# Mutations in a minibinder designed against ribosome-binding factor A

The starting design was a helical minibinder of 79 residues that rested its second, third and fourth helices against ribosome-binding factor A from Alphaproteobacteria.

Target sequence: MPSKSRRPQSATGPSQRQLRVGETLRHALSEILMREDFFDPDLANVSITISEISVSPDLANARVYTMPLGGVNIELVLPALNRLAPVIQSLVAKKVHLRRTPRLRFLLDDSFENAARMNKLFAAIRQE

Starting binder sequence: NLEKEAVLALAKFLKKKSPEAFREFLQFYMQEMGQYAYEESEKAYEKGYDEYYDYYYEDNEEYKNFVEMFESFFKIAKQ

Modelled complex:
Amino acid sequence: MPSKSRRPQSATGPSQRQLRVGETLRHALSEILMREDFFDPDLANVSITISEISVSPDLANARVYTMPLGGVNIELVLPALNRLAPVIQSLVAKKVHLRRTPRLRFLLDDSFENAARMNKLFAAIRQE
Amino acid sequence: NLEKEAVLALAKFLKKKSPEAFREFLQFYMQEMGQYAYEESEKAYEKGYDEYYDYYYEDNEEYKNFVEMFESFFKIAKQ
């Protein structure tokens, strides 16, 4: 039996089940956030990108890292997503056939915003 | 439950009278009830639940009511 390396937690990382549930959630959430009307003006006409989903070992909870694209008021959008988390979870549960649909918590991922800002800058330079 | 039935009857009435009033009512209801459910979840979290192991929504009555009302409103909106 091979000895575990001294503590990178990443030596084992998330289980295959966590990874599969995460990808199932990512696909379903992307469709739901694009297509569904939540009757919430803070989500009207916003583009939300899900960058990463971290599913707990018991598959009961998921952290959904989100990147609001271009001009989106994250200070309004993120609270709106968390207010609607139970509704969003219910929609996911109807769209996918998981034994247990995780409870969702939406968090900000600002690393993609920095990359998107650089891409816009490069695009603006190229237009000259 | 009579309270839920009254709210749904009002939503149906508003949809017939004014689509704009219907949508404003739904937005108000969803934001107020969603905010309430969120605040109750945060109180449970502060009482020592691990953020990865929060209780299921099925055990939280406020979340269940919120989800049921959304589903009912969605059906009404699509009629």

Binder helices 2 and 4 met the target loop around Phe39, and helix 4 also covered target Pro86 and Val87. Salt bridges joined binder Arg23, Glu42, Asp54 and Glu71 to target Asp37, Arg105, Arg103 and Lys94, respectively.

All structures and binding effects were computational estimates, which experiments would have to confirm. Each mutant was compared with its parent, the best design up to that point.

## Leucine 26 to methionine

Binder Leu26, in helix 2, lay against target Phe39. Methionine ranked about the same and was not adopted. The mutant could not be placed reliably on the target, leaving its contacts uncertain.

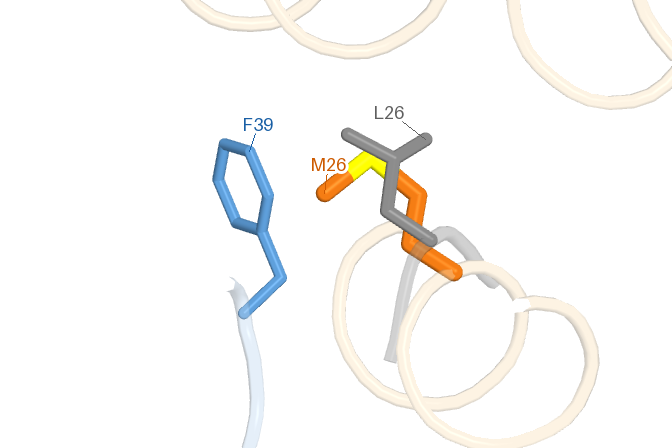
Leucine 26 to methionine near target Phe39, with the old side chain gray, the new one orange and the target blue. The close-ups each come from a single predicted structure, whose polar contacts are dashed; the text follows the consensus of the predictions, so the two can differ.

## Aspartate 54 to glutamate

In helix 3, binder Asp54 formed a salt bridge with target Arg103. Glutamate was predicted to be tolerated, and the parent stayed. The longer acid found no stable partner, and binder Glu42 lost its bridge to target Arg105. A new contact between binder Phe74 and target Glu36 may have partly compensated.

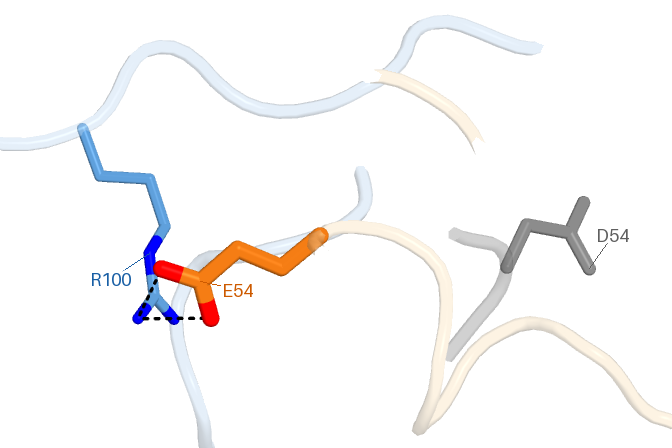
Aspartate 54 to glutamate near target Arg100, with the parent overlaid on the new pose.

## Serine 41 to arginine

Binder Ser41, in helix 2, was hydrogen-bonded to target Arg103. The arginine mutant ranked better and became the parent. Arg41 bonded to the backbone of target Asn82, while binder Glu58 paired with target Arg103 and binder Gln31 bonded to target Asp42. Arginine's reach probably allowed this broader polar network.

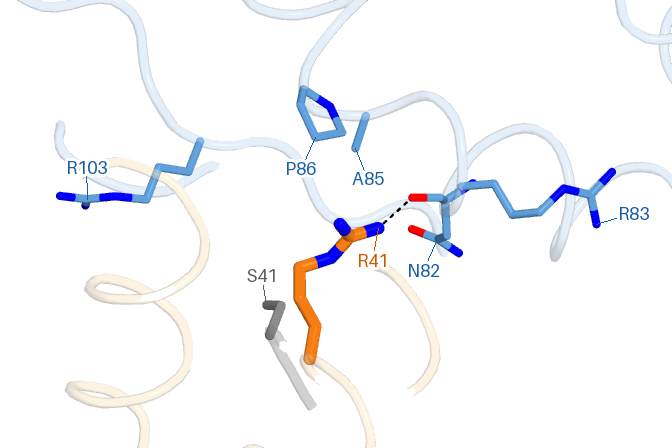
Serine 41 to arginine, with target Asn82, Pro86 and Arg103.

## Phenylalanine 70 to tyrosine and phenylalanine 74 to leucine

In helix 4, binder Phe70 sat among target Phe38, Phe39, Val87 and Leu91, while binder Phe74 grazed target Glu36 and Phe39. The pair of mutations was predicted to be strongly advantageous and was carried forward.

Tyr70 kept most of the hydrophobic contacts and added a hydrogen bond to the backbone of target Asp37. Binder Leu74, Arg23 and Met30 all settled against target Phe39. Both the hydroxyl anchor and the closer enclosure of that ring may have helped, but neither mutation was tried alone.

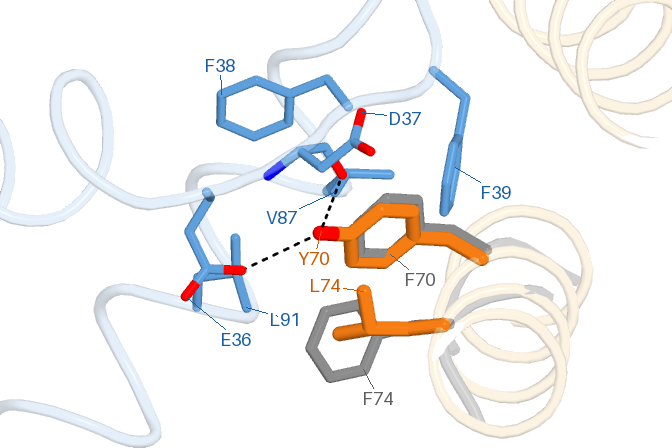
Phenylalanine 70 to tyrosine and phenylalanine 74 to leucine, with target Asp37, Phe39, Val87 and Leu91.

## Glutamine 35 to glutamate

Binder Gln35, in helix 2, leaned on target Arg83. Glutamate was computed to be highly unfavorable and was discarded. It kept that contact and added a salt bridge, although binder Tyr57 lost its contact with target Arg103. The new ion pair may not have repaid the cost of stripping water from a carboxylate.

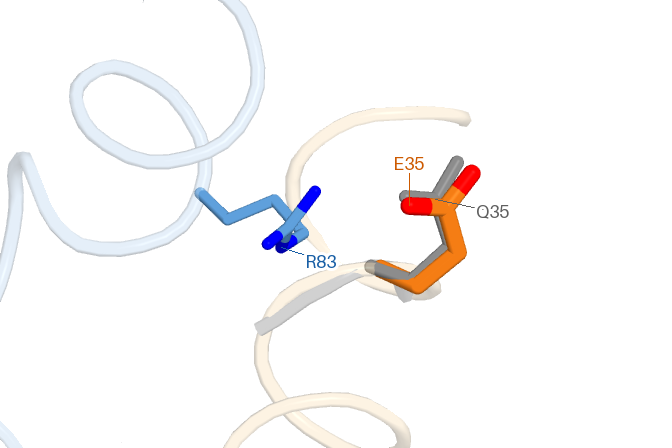
Glutamine 35 to glutamate beside target Arg83.

## Tyrosine 38 to asparagine and glutamate 71 to serine

Binder Tyr38, in helix 2, covered target Asn82 and Arg83, and binder Glu71, in helix 4, paired with target Lys94. The double mutant ranked worse and was dropped. Asn38 retained both neighbors, but Ser71 scarcely reached the lysine. The lost salt bridge or the smaller surface at position 38 could have been responsible.

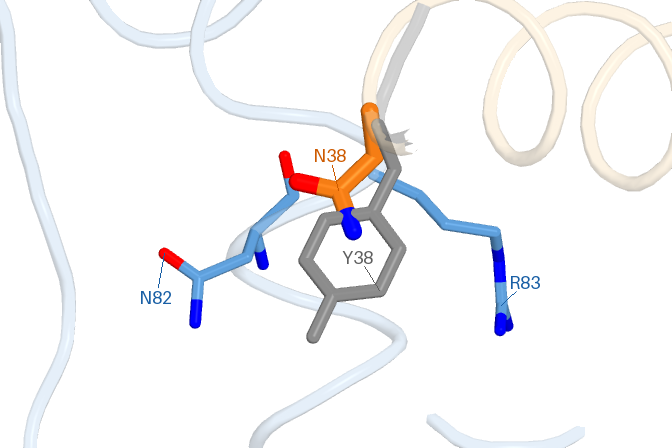
Tyrosine 38 to asparagine, with target Asn82 and Arg83.

## Valine 67 to phenylalanine

Binder Val67, in helix 4, fitted against target Pro86 and Val87. Phenylalanine was predicted to be severely damaging, so valine stayed. No dependable pose emerged, possibly because the ring was too bulky for this close approach between helices.

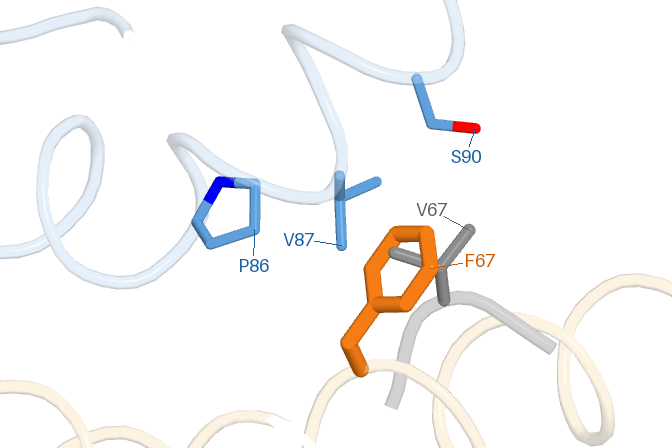
Valine 67 to phenylalanine, with target Pro86, Val87 and Ser90.

## Glycine 34 to tryptophan and aspartate 54 to tyrosine

Binder Gly34, in helix 2, made marginal contact with target Arg83, and binder Asp54 paired with target Arg103. The combination was computed to be unfavorable and was not kept. Each new ring lay against the corresponding arginine, but the salt bridge disappeared and binder Gln35 left target Arg83. The added surface apparently did not offset these losses.

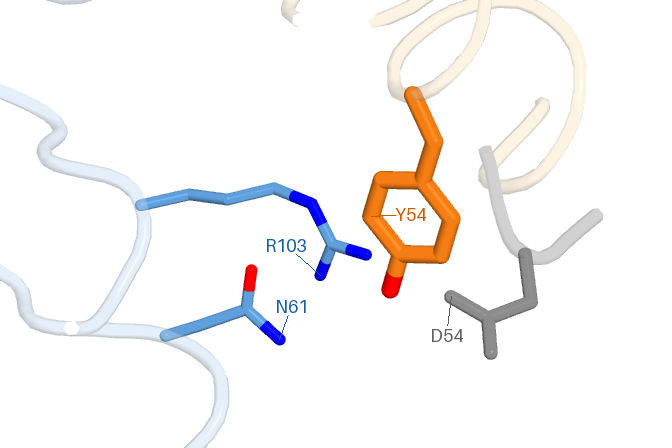
Aspartate 54 to tyrosine near target Asn61 and Arg103, with the parent overlaid on the new pose.

## Glutamine 31 to isoleucine

Binder Gln31, in helix 2, touched target Pro41. Isoleucine was predicted to be tolerated, without displacing the parent. It met the same proline, suggesting that this contact did not require an amide.

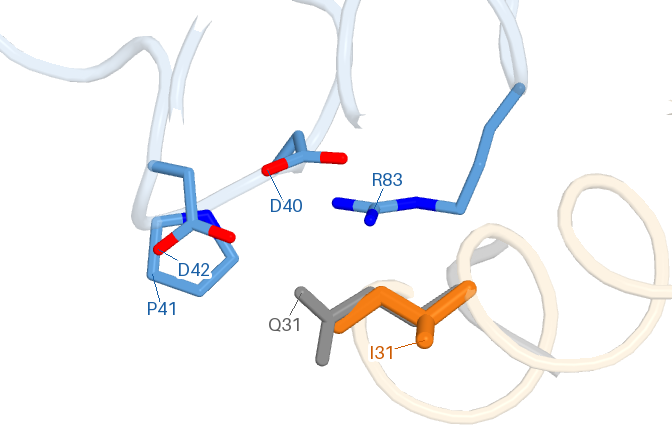
Glutamine 31 to isoleucine, with target Asp40, Pro41, Asp42 and Arg83.

## Phenylalanine 73 to leucine

Binder Phe73, in helix 4, adjoined target Phe39. The leucine mutant ranked far worse and was rejected. Its placement was uncertain, but the larger aromatic side chain may have been needed to support the pocket around the target ring.

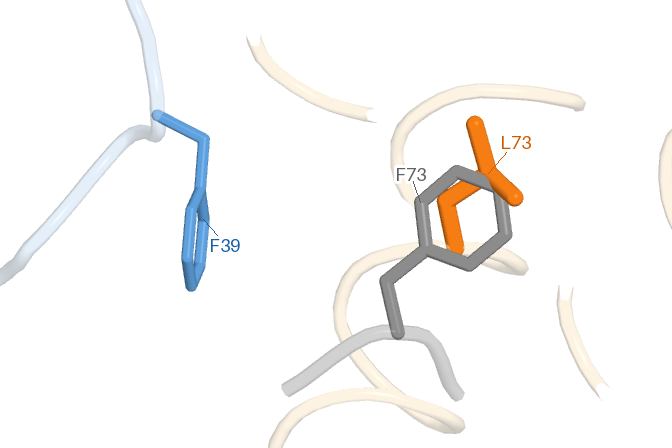
Phenylalanine 73 to leucine beside target Phe39.

## Arginine 41 to alanine and glutamate 71 to methionine

Binder Arg41 bonded to the backbone of target Asn82, and binder Glu71 bridged to target Lys94. Replacing both was predicted to be very damaging, and the parent was retained. Ala41 had no lasting contact, Met71 only brushed target Ser90, Leu91 and Lys94, and binder Met30 separated from target Phe39. Removing polar anchors from two helices probably loosened the interface, although the share of each was unresolved.

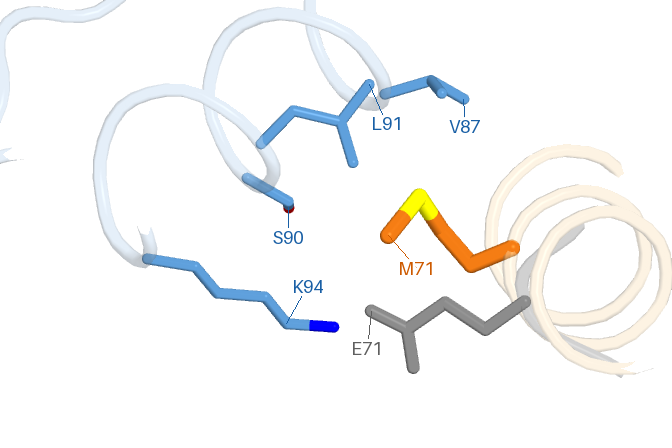
Glutamate 71 to methionine, with target Ser90, Leu91 and Lys94.

## Glutamine 31 to glutamate and tyrosine 56 to tryptophan

Binder Gln31 rested on target Pro41, while binder Tyr56, in helix 3, just reached target Arg103. This mutant was computed to be strongly unfavorable and was set aside. It yielded no trustworthy pose. Repulsion of Glu31 by target Asp40 and Asp42 was plausible, but the tryptophan could also have contributed.

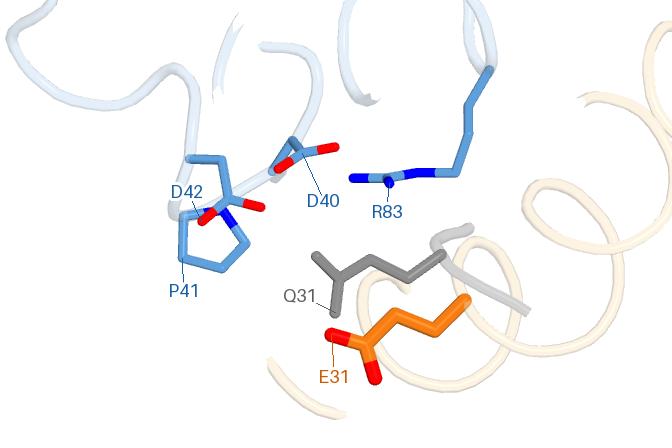
Glutamine 31 to glutamate, with target Asp40, Pro41, Asp42 and Arg83.

## Leucine 26 to tryptophan and valine 67 to tyrosine

Binder Leu26 contacted target Phe39, and binder Val67 contacted target Pro86 and Val87. The double mutant ranked far worse and went no further. Both rings kept those partners, but the binder shifted, making new contacts with target Pro79 and Leu84 and breaking the bond from binder Tyr70 to target Asp37. The extra bulk probably pushed it out of register.

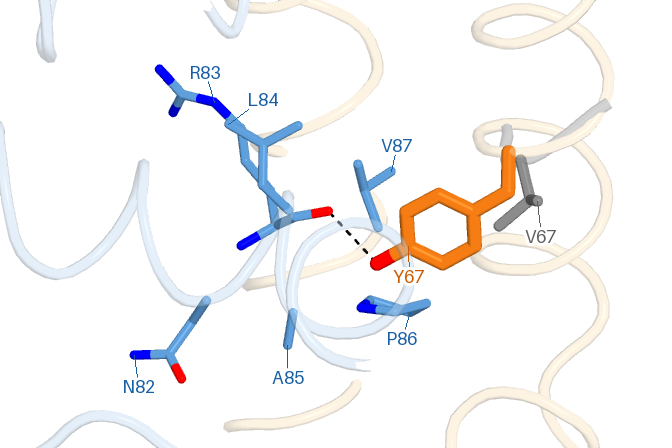
Valine 67 to tyrosine near target Pro86 and Val87, with the parent overlaid on the new pose.

## Leucine 26 to alanine

Binder Leu26 was one of the side chains surrounding target Phe39. Alanine was predicted to be advantageous, and this mutant became the parent. Ala26 still touched the ring, while binder Gln31 moved from target Pro41 to target Arg83. A methyl group may have left the ring more room than leucine or the similarly sized methionine.

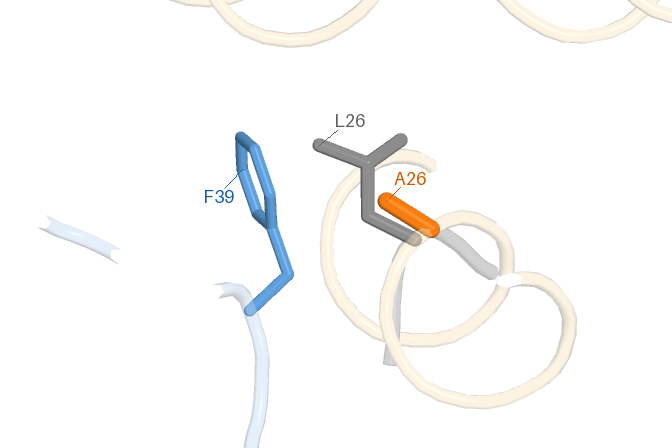
Leucine 26 to alanine beside target Phe39.

## Tyrosine 57 to phenylalanine

Binder Tyr57, in helix 3, lay across target Ala85, Pro86 and Arg103 and bonded to the backbone of target Leu104. Phenylalanine ranked level with the parent and was not adopted. Phe57 held no persistent contact, while binder Glu58 gained a hydrogen bond to target Gln89. The contacts did not fully explain why the ranking held.

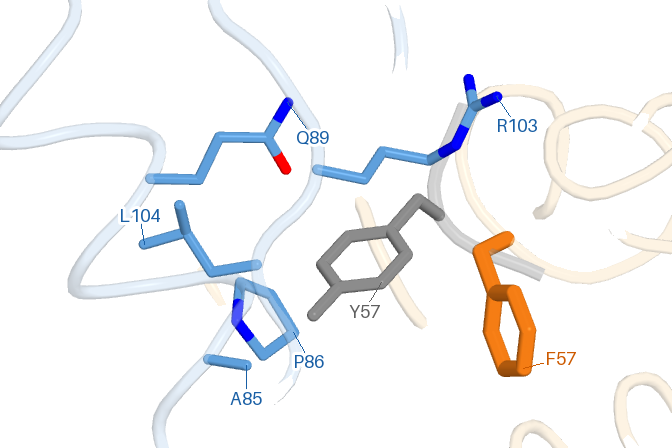
Tyrosine 57 to phenylalanine, with target Pro86, Gln89, Arg103 and Leu104.

## Alanine 26 to leucine and phenylalanine 66 to methionine

Binder Ala26 touched target Phe39, and binder Phe66, in helix 4, touched target Val87. The pair was computed to be unfavorable and was discarded. Both contacts persisted and Met66 also reached target Leu84, but binder Gln31 and Gln35 lost target Arg83. Leucine had already ranked below alanine, so the reversion could have explained the decline without any harm from methionine.

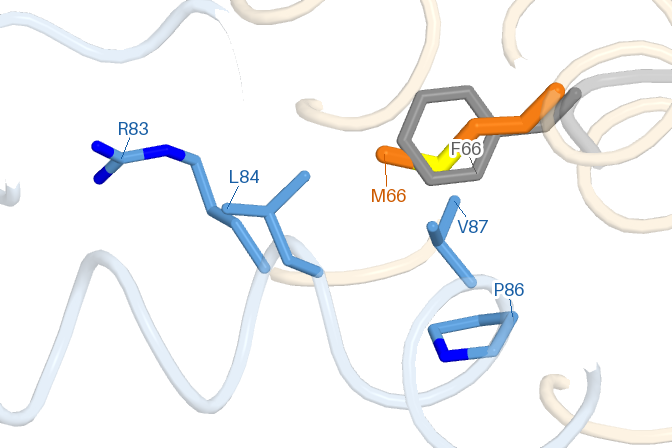
Phenylalanine 66 to methionine, with target Arg83, Leu84 and Val87.

## Tyrosine 53 to glutamate

Binder Tyr53, in helix 3, skimmed target Leu104 and Arg105. Glutamate was predicted to be tolerated, leaving the parent in place. It formed no stable contact despite the nearby arginine, consistent with a peripheral position.

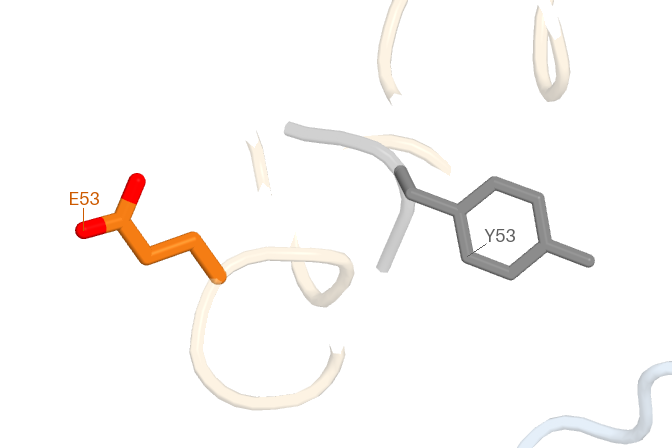
Tyrosine 53 to glutamate, with the parent overlaid on the new pose.

## Tyrosine 45 to glutamine and valine 67 to leucine

Binder Tyr45, in helix 2, lay along target Arg105, and binder Val67 met target Pro86 and Val87. The mutant ranked worse and was not retained. Gln45 made only slight contact with the arginine, whereas Leu67 kept both partners. Either the missing aromatic face or crowding at position 67 might have caused the decline.

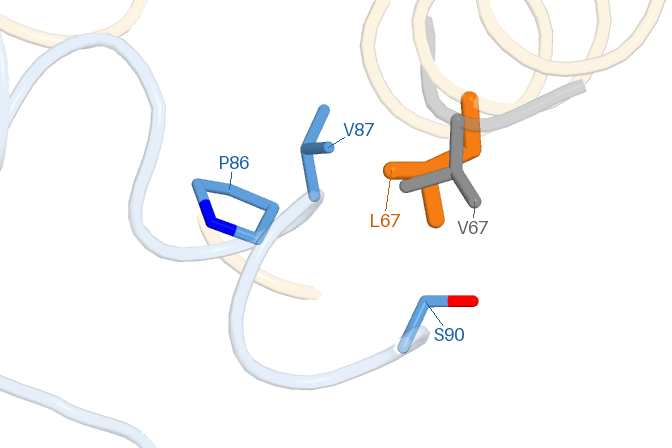
Valine 67 to leucine, with target Pro86, Val87 and Ser90.

## Glutamate 3 to serine

Binder Glu3, in helix 1, had no regular contact with the target. Serine was computed to be neutral and was not adopted. It also made no lasting contact, as expected for a helix outside the interface.

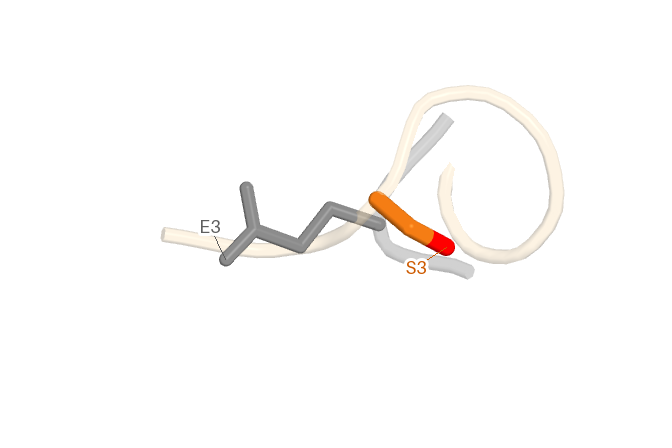
Glutamate 3 to serine in the binder.

## The resulting design and the target's preferences

The best design combined serine 41 to arginine, phenylalanine 70 to tyrosine, phenylalanine 74 to leucine and leucine 26 to alanine. It ranked far better than the starting design, and its interface was predicted with confidence.

Final binder sequence: NLEKEAVLALAKFLKKKSPEAFREFAQFYMQEMGQYAYEEREKAYEKGYDEYYDYYYEDNEEYKNFVEMYESFLKIAKQ

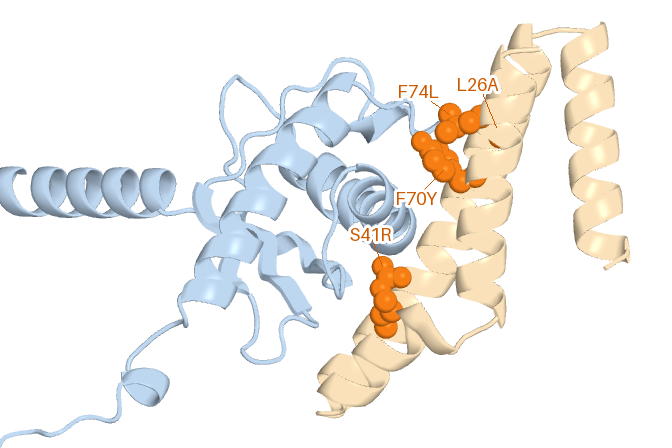
The final complex, with the target pale blue, the binder pale orange and the mutated side chains as orange spheres.

The predictions favored a fitted hydrophobic pocket for target Phe39, including a small residue at binder position 26, an aromatic ring at 73, and Tyr70 together with Leu74. The tyrosine also tied the pocket to the backbone of target Asp37. Against target Pro86 and Val87, they favored compact valine at binder position 67. Every mutant with a larger residue there ranked worse, although only phenylalanine was tried alone.

Around this core, the preferred design used a long hydrogen-bond donor, binder Arg41, to reach the backbone of target Asn82. Acidic binder residues at 42, 54, 58 and 71 faced target Arg105, Arg103 and Lys94, and binder Tyr38 and Tyr45 lay against target arginines. Support for those tyrosines and for binder Glu71 came only from double mutants. Binder positions 3, 53 and 57 tolerated the substitutions tried, as did 31 with isoleucine and 54 with glutamate.

The predictions argued against crowding the hydrophobic core, removing the polar anchors at binder positions 41 and 71 together, and placing glutamate at 35 or possibly 31. At position 35 they favored neutral glutamine, even though glutamate formed a salt bridge with target Arg83.